Mutations in a minibinder against a cyclophilin-like domain-containing protein

The target is a cyclophilin-like domain-containing protein from Pseudomonadota.

Target sequence: MKILFSFADQSFTATMDDTPSSRDLWDMLPLDLTAQDFSTNEKIATLPRKLSEEGAGPFTNPQPGDLCTYTPWGNLALFHAPYSYSPDLIRLGRLDGGVDPLRVRGTYPLHVSRLP

Starting binder: GEAYEFDNDDFTLFIRMAKDDDKYKLQVHMILKYDDDDDPVATISITAYFDGDDIVFYDETIYPFDDDGLDIYEEYKDEIYDLVEEAVEEAKQ

Co-folded model of the target and the binder:
Amino acid sequence: MKILFSFADQSFTATMDDTPSSRDLWDMLPLDLTAQDFSTNEKIATLPRKLSEEGAGPFTNPQPGDLCTYTPWGNLALFHAPYSYSPDLIRLGRLDGGVDPLRVRGTYPLHVSRLP
Amino acid sequence: GEAYEFDNDDFTLFIRMAKDDDKYKLQVHMILKYDDDDDPVATISITAYFDGDDIVFYDETIYPFDDDGLDIYEEYKDEIYDLVEEAVEEAKQ
Repeated sequence: MKILFSFADQSFTATMDDTPSSRDLWDMLPLDLTAQDFSTNEKIATLPRKLSEEGAGPFTNPQPGDLCTYTPWGNLALFHAPYSYSPDLIRLGRLDGGVDPLRVRGTYPLHVSRLP
Repeated sequence: GEAYEFDNDDFTLFIRMAKDDDKYKLQVHMILKYDDDDDPVATISITAYFDGDDIVFYDETIYPFDDDGLDIYEEYKDEIYDLVEEAVEEAKQ
């Protein structure tokens, strides 16, 4: 499963893990969201509903470029700098390229679609 | 959900909070300041609730970025909790 993000005048792709949470996101695409900054390392975008947490558990090796959901808010969390694991995060996949598109501070429209 | 940012000479806290029934689930990102650089220290997960007018914290877990992160967190813990308490009070209103 691959998804396409359109953010400002840029686009980038992510490769999704094969998990109930990731399939739940896939099944609701396409989405028109709003991406904004949280902290120094994260873009967030509110989803229309929370994703399934079925079978979710701890993950290792958090890295910049990880795509997660933050379960208490039910948002996408796109990390563009080092971050720490938290039990409130479920990792959904990874960006295929670098994280530079996400480092533009501010609030922007975010279109999310399935990549053929 | 509600987000808070607290900034002083030594560090910045980014706090995000979600209310779940009578409880507040918090995630706190601590960033230590330098002249030309910001250093991530730790992510702190905490749950809070009110016992009357008093805030009670539980389920605290510290996720330091490296070995030094835990020591730095412990050095500033009292200040961190004062700010977290302020955020929880504001969210109640």

All structures and outcomes here are computed predictions, and none is a laboratory measurement.

Round 1 combines A3M, M17V and T43H, and predicted binding is essentially unchanged. The longer M3 extends the binder's contact from target W73 to Q36, F38 and I44, but V17 loses the backbone hydrogen bond to W73, and binder Q27 loses its bond to target S86. H43 only grazes the target. Gains and losses may cancel, and the starting design remains the current lead.

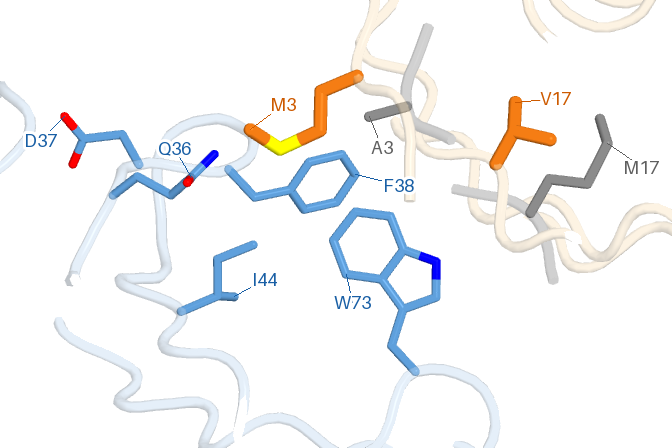
A3M and M17V near target F38, I44 and W73, with old side chains gray, new ones orange and target residues blue. The close-ups each come from a single predicted structure, whose polar contacts are dashed; a bond that most other predictions lack is treated as absent in the text.

Round 2, M17L with A18Y, scores far below the current lead, and no reliable complex is modelled. In the lead, these second-strand residues lie against a target loop, M17 bonding to W73 through its backbone and A18 touching P72. Tyrosine may be too large for alanine's place, although M17L could contribute.

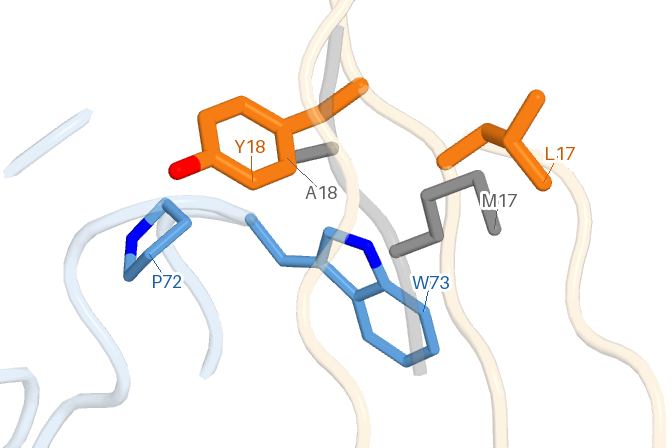
A18Y and M17L overlaid on the earlier pose, beside target P72 and W73.

In round 3, A18V and Y63Q are predicted to weaken binding greatly, leaving the binder's placement uncertain. Glutamine removes the sixth-strand ring that rests on target Y85, S86 and P87, while valine adds branched bulk beside target P72. Either could be responsible.

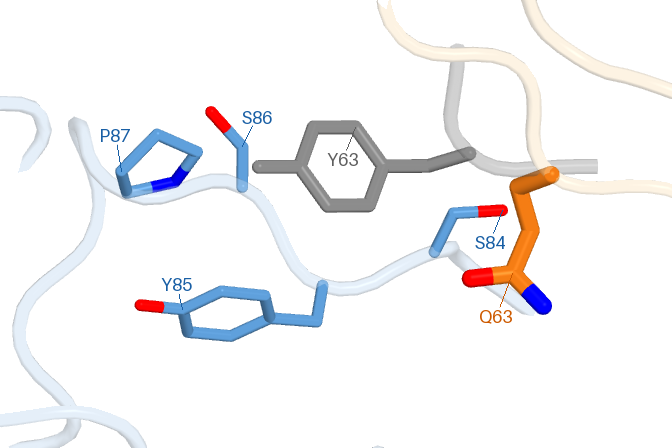
Y63Q overlaid on the earlier pose, beside target Y85, S86 and P87.

Round 4 brings R16T, M17V and T43A, and ranks much worse, without a dependable structure. The lead's R16 lies against target F38, Y70 and W73 and forms a salt bridge with E42. Threonine has neither the reach nor the charge for this. Since M17V was tolerated in round 1 and binder T43 only brushes target S84, R16T is the likeliest cause.

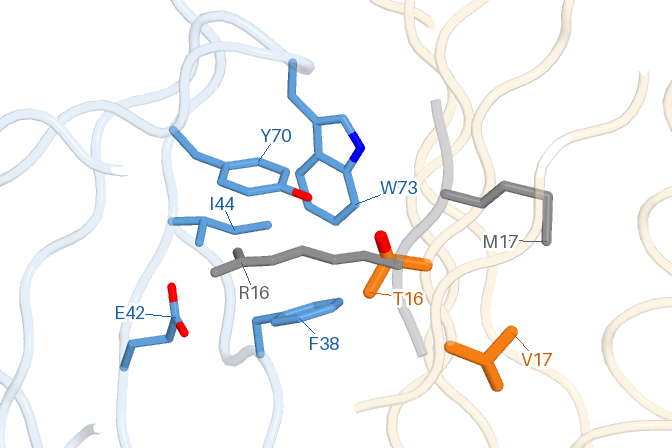
R16T and M17V with target F38, E42, Y70 and W73.

With Q27R and F65Y in round 5, predicted binding is sharply reduced and the docking becomes unreliable. Binder Q27, in the third strand, touches target Y70 and hydrogen-bonds to S86, a fit that a longer, charged arginine may not reproduce. Tyrosine adds a hydroxyl to the loop residue resting on target P82, Y83 and S84. Their effects cannot be separated.

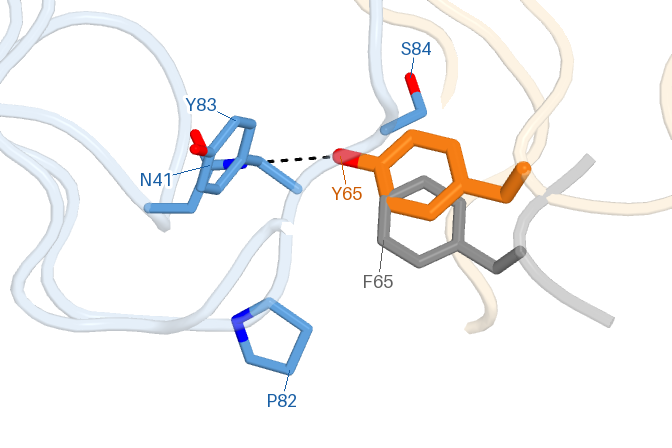
F65Y beside target P82, Y83 and S84.

Round 6 tries A18D, Q27R and S45I, which are expected to reduce affinity substantially. No trustworthy pose emerges. Aspartate puts a charge where alanine met the nonpolar ring of target P72, and isoleucine replaces a serine that skimmed target S86, P87 and D88. Q27R recurs from round 5, making it suspect without isolating it.

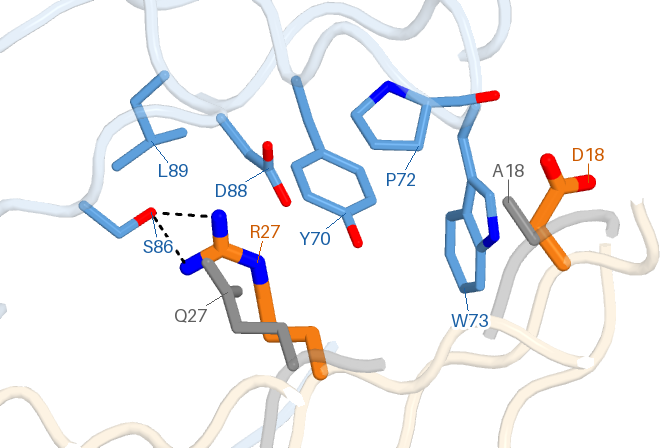
Q27R and A18D near target Y70, P72 and S86.

Round 7 pairs I15M with S45N and scores above the current lead. Binder position 15 only brushes target F38, before and after. On the fourth strand, N45 turns serine's marginal contact into a hydrogen bond with target S86. The longer amide plausibly explains the gain, though it is not tested alone. Both mutations are carried forward.

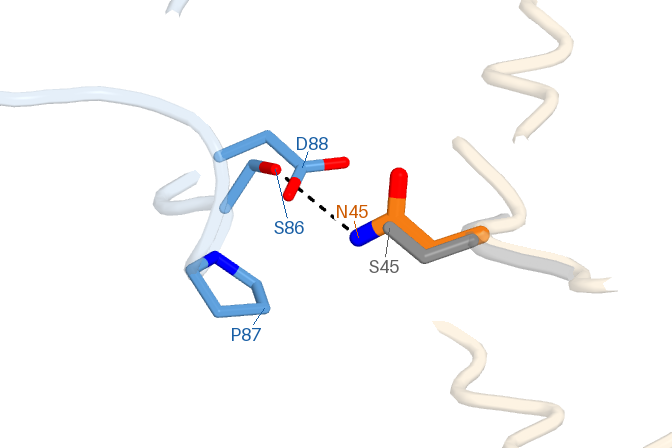
S45N beside target S86, P87 and D88.

In round 8, D20K and F65M are predicted to strengthen binding, and both join the current lead. Binder position 20 has no persistent target contact with either side chain. M65 keeps phenylalanine's contacts with target P82 and Y83 but releases S84, which now hydrogen-bonds to the backbone of binder Y63. Binder P40 also meets target N41. Flexible methionine may let the neighboring residues settle closer, though the charge reversal could also matter.

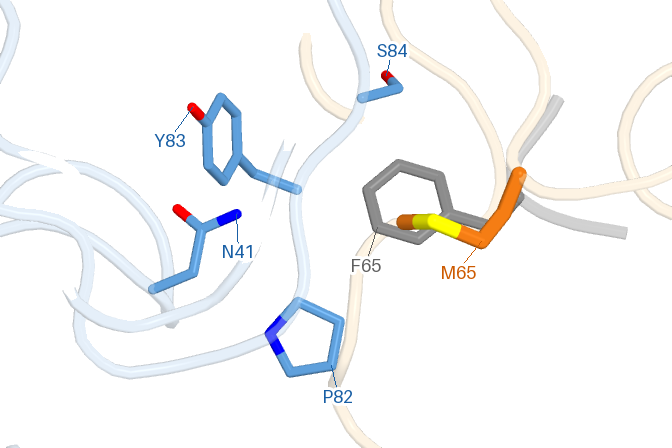
F65M beside target P82, Y83 and S84.

Round 9, F14S with H29Q, ranks worse. Binder S14 still touches target F38 and gains a hydrogen bond to S39, but loses the ring's contact with T40. Binder Q29 leaves target F38 and S39 to bond with N41, and the backbone of binder D38 loses its bond to target T40. New hydrogen bonds, including those from binder T43 and N45, apparently do not repay the looser hold on this loop.

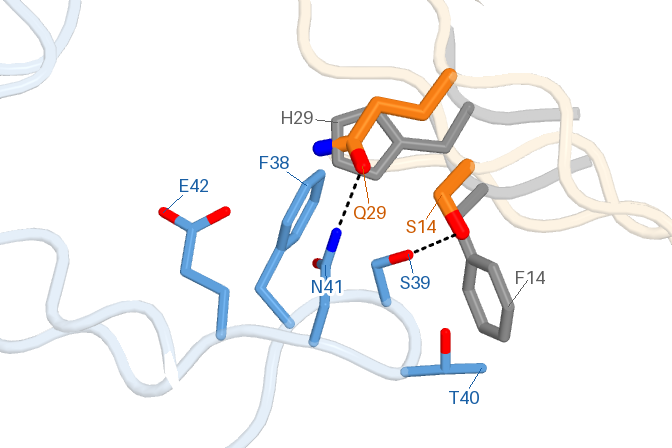
H29Q and F14S along target F38, S39, T40 and N41.

For round 10, carrying A3E, F14Y and D39N, predicted binding is reduced. Binder Y14 preserves the contacts with target F38, S39 and T40, and binder N39 still touches target P82. On the first strand, E3 gains a hydrogen bond to target Q36, while binder Y63 loses contact with target Y85. These small shifts do not clearly explain the decline.

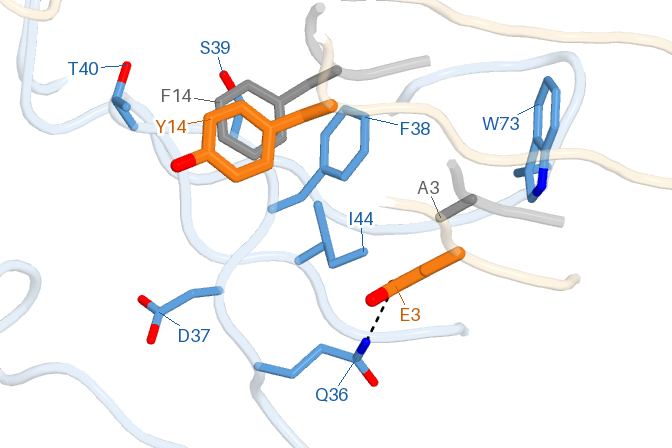
F14Y and A3E near target Q36, F38, S39, T40 and W73.

Round 11 introduces H29S and D38T and scores far below the current lead, with no credible complex. Serine may be too short to replace binder H29, which touches target F38 and hydrogen-bonds to S39. Branched threonine could also distort the binder loop where D38 bonds to target T40 through its backbone.

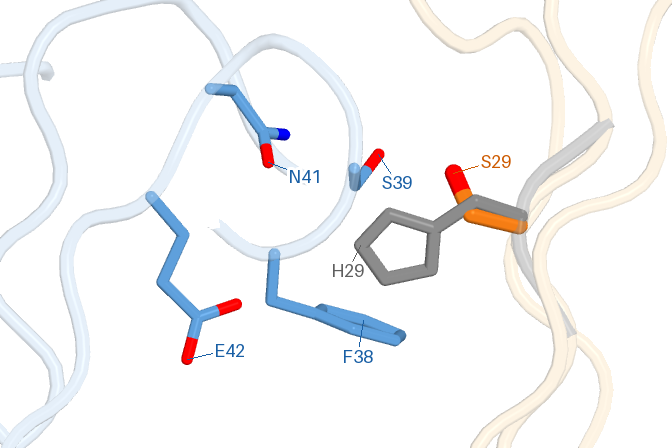
H29S overlaid on the earlier pose, beside target F38 and S39.

In round 12, F14L, D38E and Y63F are expected to reduce affinity greatly. Binder E38 and F63 keep their predecessors' contacts, but L14 retains only target S39, losing F38 and T40. Binder I31 and P40 also let go of target T40 and N41, respectively. The smaller leucine probably leaves this target loop poorly covered, although the other mutations may contribute.

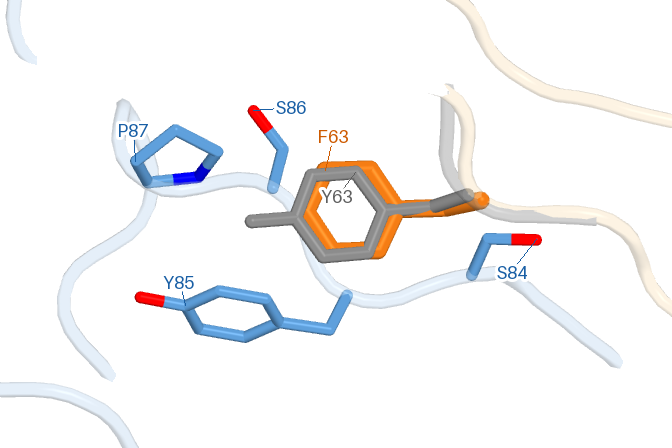
Y63F beside target S84, Y85 and P87.

Round 13 changes consecutive residues with R16I, M17F and A18D, and ranks far worse. The binding mode is no longer well defined. Isoleucine cannot form arginine's salt bridge with target E42, phenylalanine adds bulk at the position bonded to target W73, and aspartate again brings charge toward target P72. Any of these might disrupt the second strand's fit.

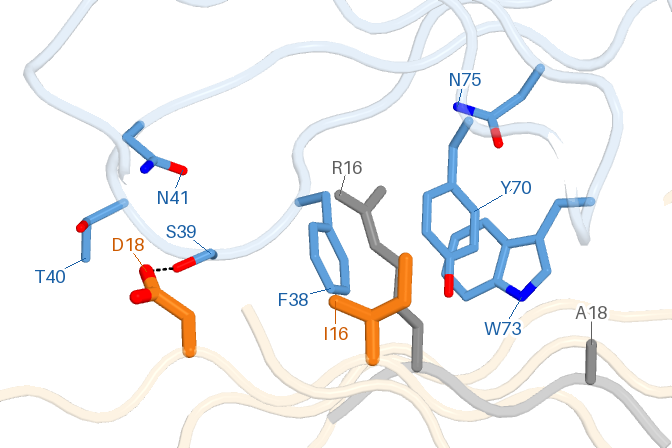
R16I and A18D with target F38, Y70 and W73.

With G1N, H29N and M30L in round 14, predicted binding is improved, and all three are carried forward. At the binder's amino terminus, N1 rests on target W73, which glycine hardly reached. Binder N29 gives up histidine's contact with target F38 but keeps the hydrogen bond to S39, suggesting that this bond matters more than the ring. L30 has no lasting target contact. No single mutation can be credited.

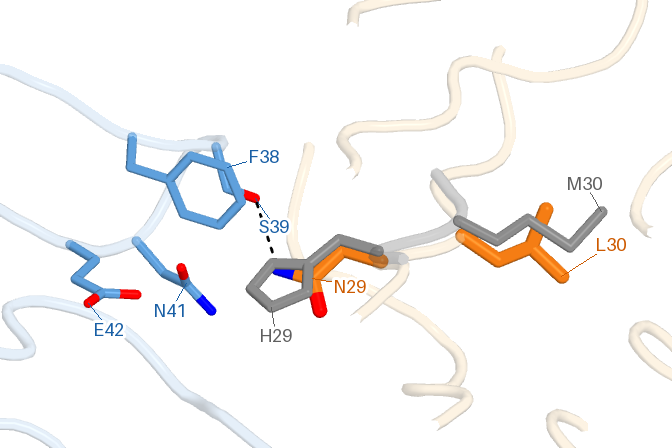
H29N and M30L near target F38 and S39.

Round 15, N1G with A18G, leaves predicted binding about unchanged, so the current lead stays. The glycines make only faint contact with target W73 and P72, and binder M17 loses its backbone bond to W73. Possibly in compensation, binder A3 settles against target F38 and W73, and the backbone of binder K19 bonds to target K50. Position 18 seems to tolerate shrinking better than growing.

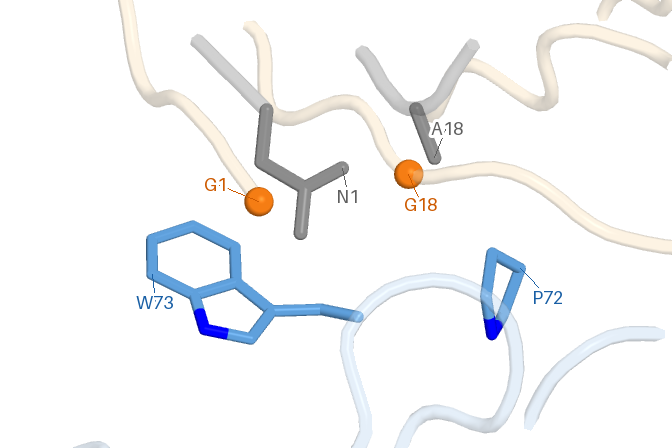
A18G and N1G beside target P72 and W73.

Round 16 tests E2K, N8T and M17I, which rank level with the current lead and are not retained. Binder position 2 still only grazes target W73, and position 8 makes no stable contact. I17 preserves the bond to W73, consistent with an interaction made through the backbone that does not require methionine.

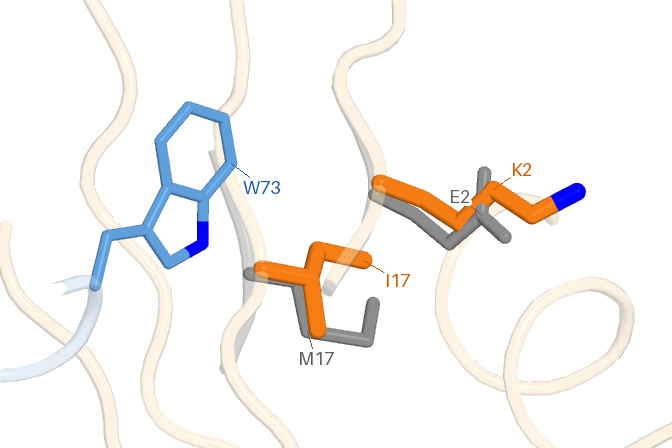
M17I and E2K near target W73.

In round 17, A3E and D39N score below the current lead. Binder E3 bonds to target Q36 and presses on F38 and W73, binder N39 stays on target P82, and binder N45 loses contact with target P87. The pair was also present in round 10, so that decline need not involve F14Y. A carboxylate beside aromatic rings may be costly to desolvate, but D39N could equally be responsible.

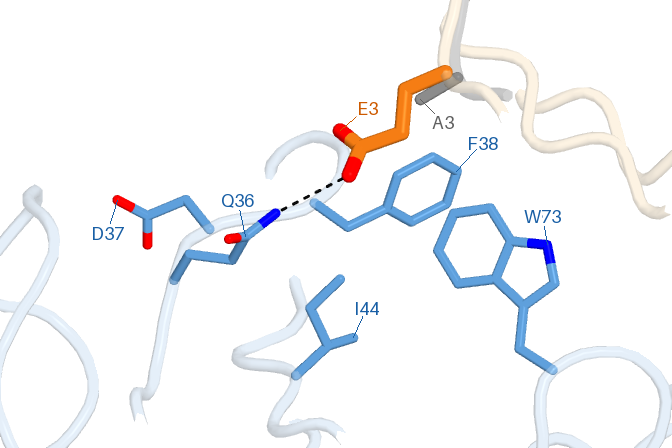
A3E beside target Q36, F38 and W73.

The best design is the one from round 14. It carries G1N, I15M, D20K, H29N, M30L, S45N and F65M, ranks far better than the start, and has a confidently predicted interface.

Final binder: NEAYEFDNDDFTLFMRMAKKDDKYKLQVNLILKYDDDDDPVATINITAYFDGDDIVFYDETIYPMDDDGLDIYEEYKDEIYDLVEEAVEEAKQ

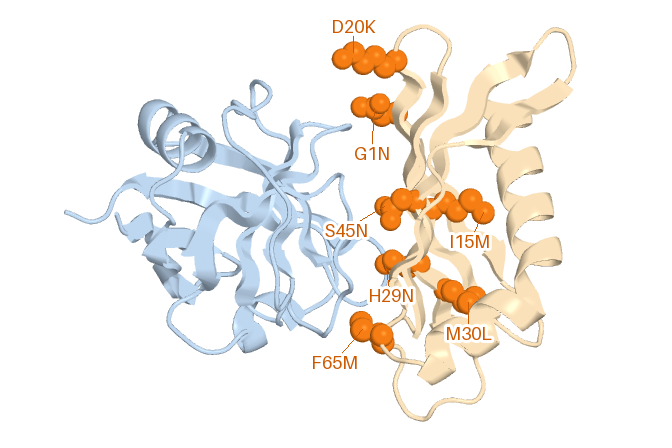
The final complex, with the target pale blue, the binder pale orange and side chains that differ from the start as orange spheres.

The predictions favor a binder that covers the target's F38 to N41 segment, its P72 and W73 loop, and its P82 to D88 loop. At the center, they favor binder R16, whose long chain lies against target F38, Y70 and W73 while its charge pairs with E42. Around it, they favor an aromatic ring at binder position 14 over target F38 to T40, another at 63 over target Y85 and P87, a small residue at 18 beside target P72, and methionine at 65 against target P82 and Y83.

The favored polar contacts come from binder amides, with Q27 and N45 bonding to target S86 and N29 to target S39. Binder K25 adds a salt bridge to target D88, though it is never varied. The backbones of binder residues 17, 38 and 63 bond to target W73, T40 and S84, respectively. Because mutations are always tested in groups, the cautions are inferences: the predictions disfavor replacing R16 with shorter neutral residues, removing the rings at 14 or 63, enlarging or charging position 18, placing arginine at 27, and combining A3E with D39N.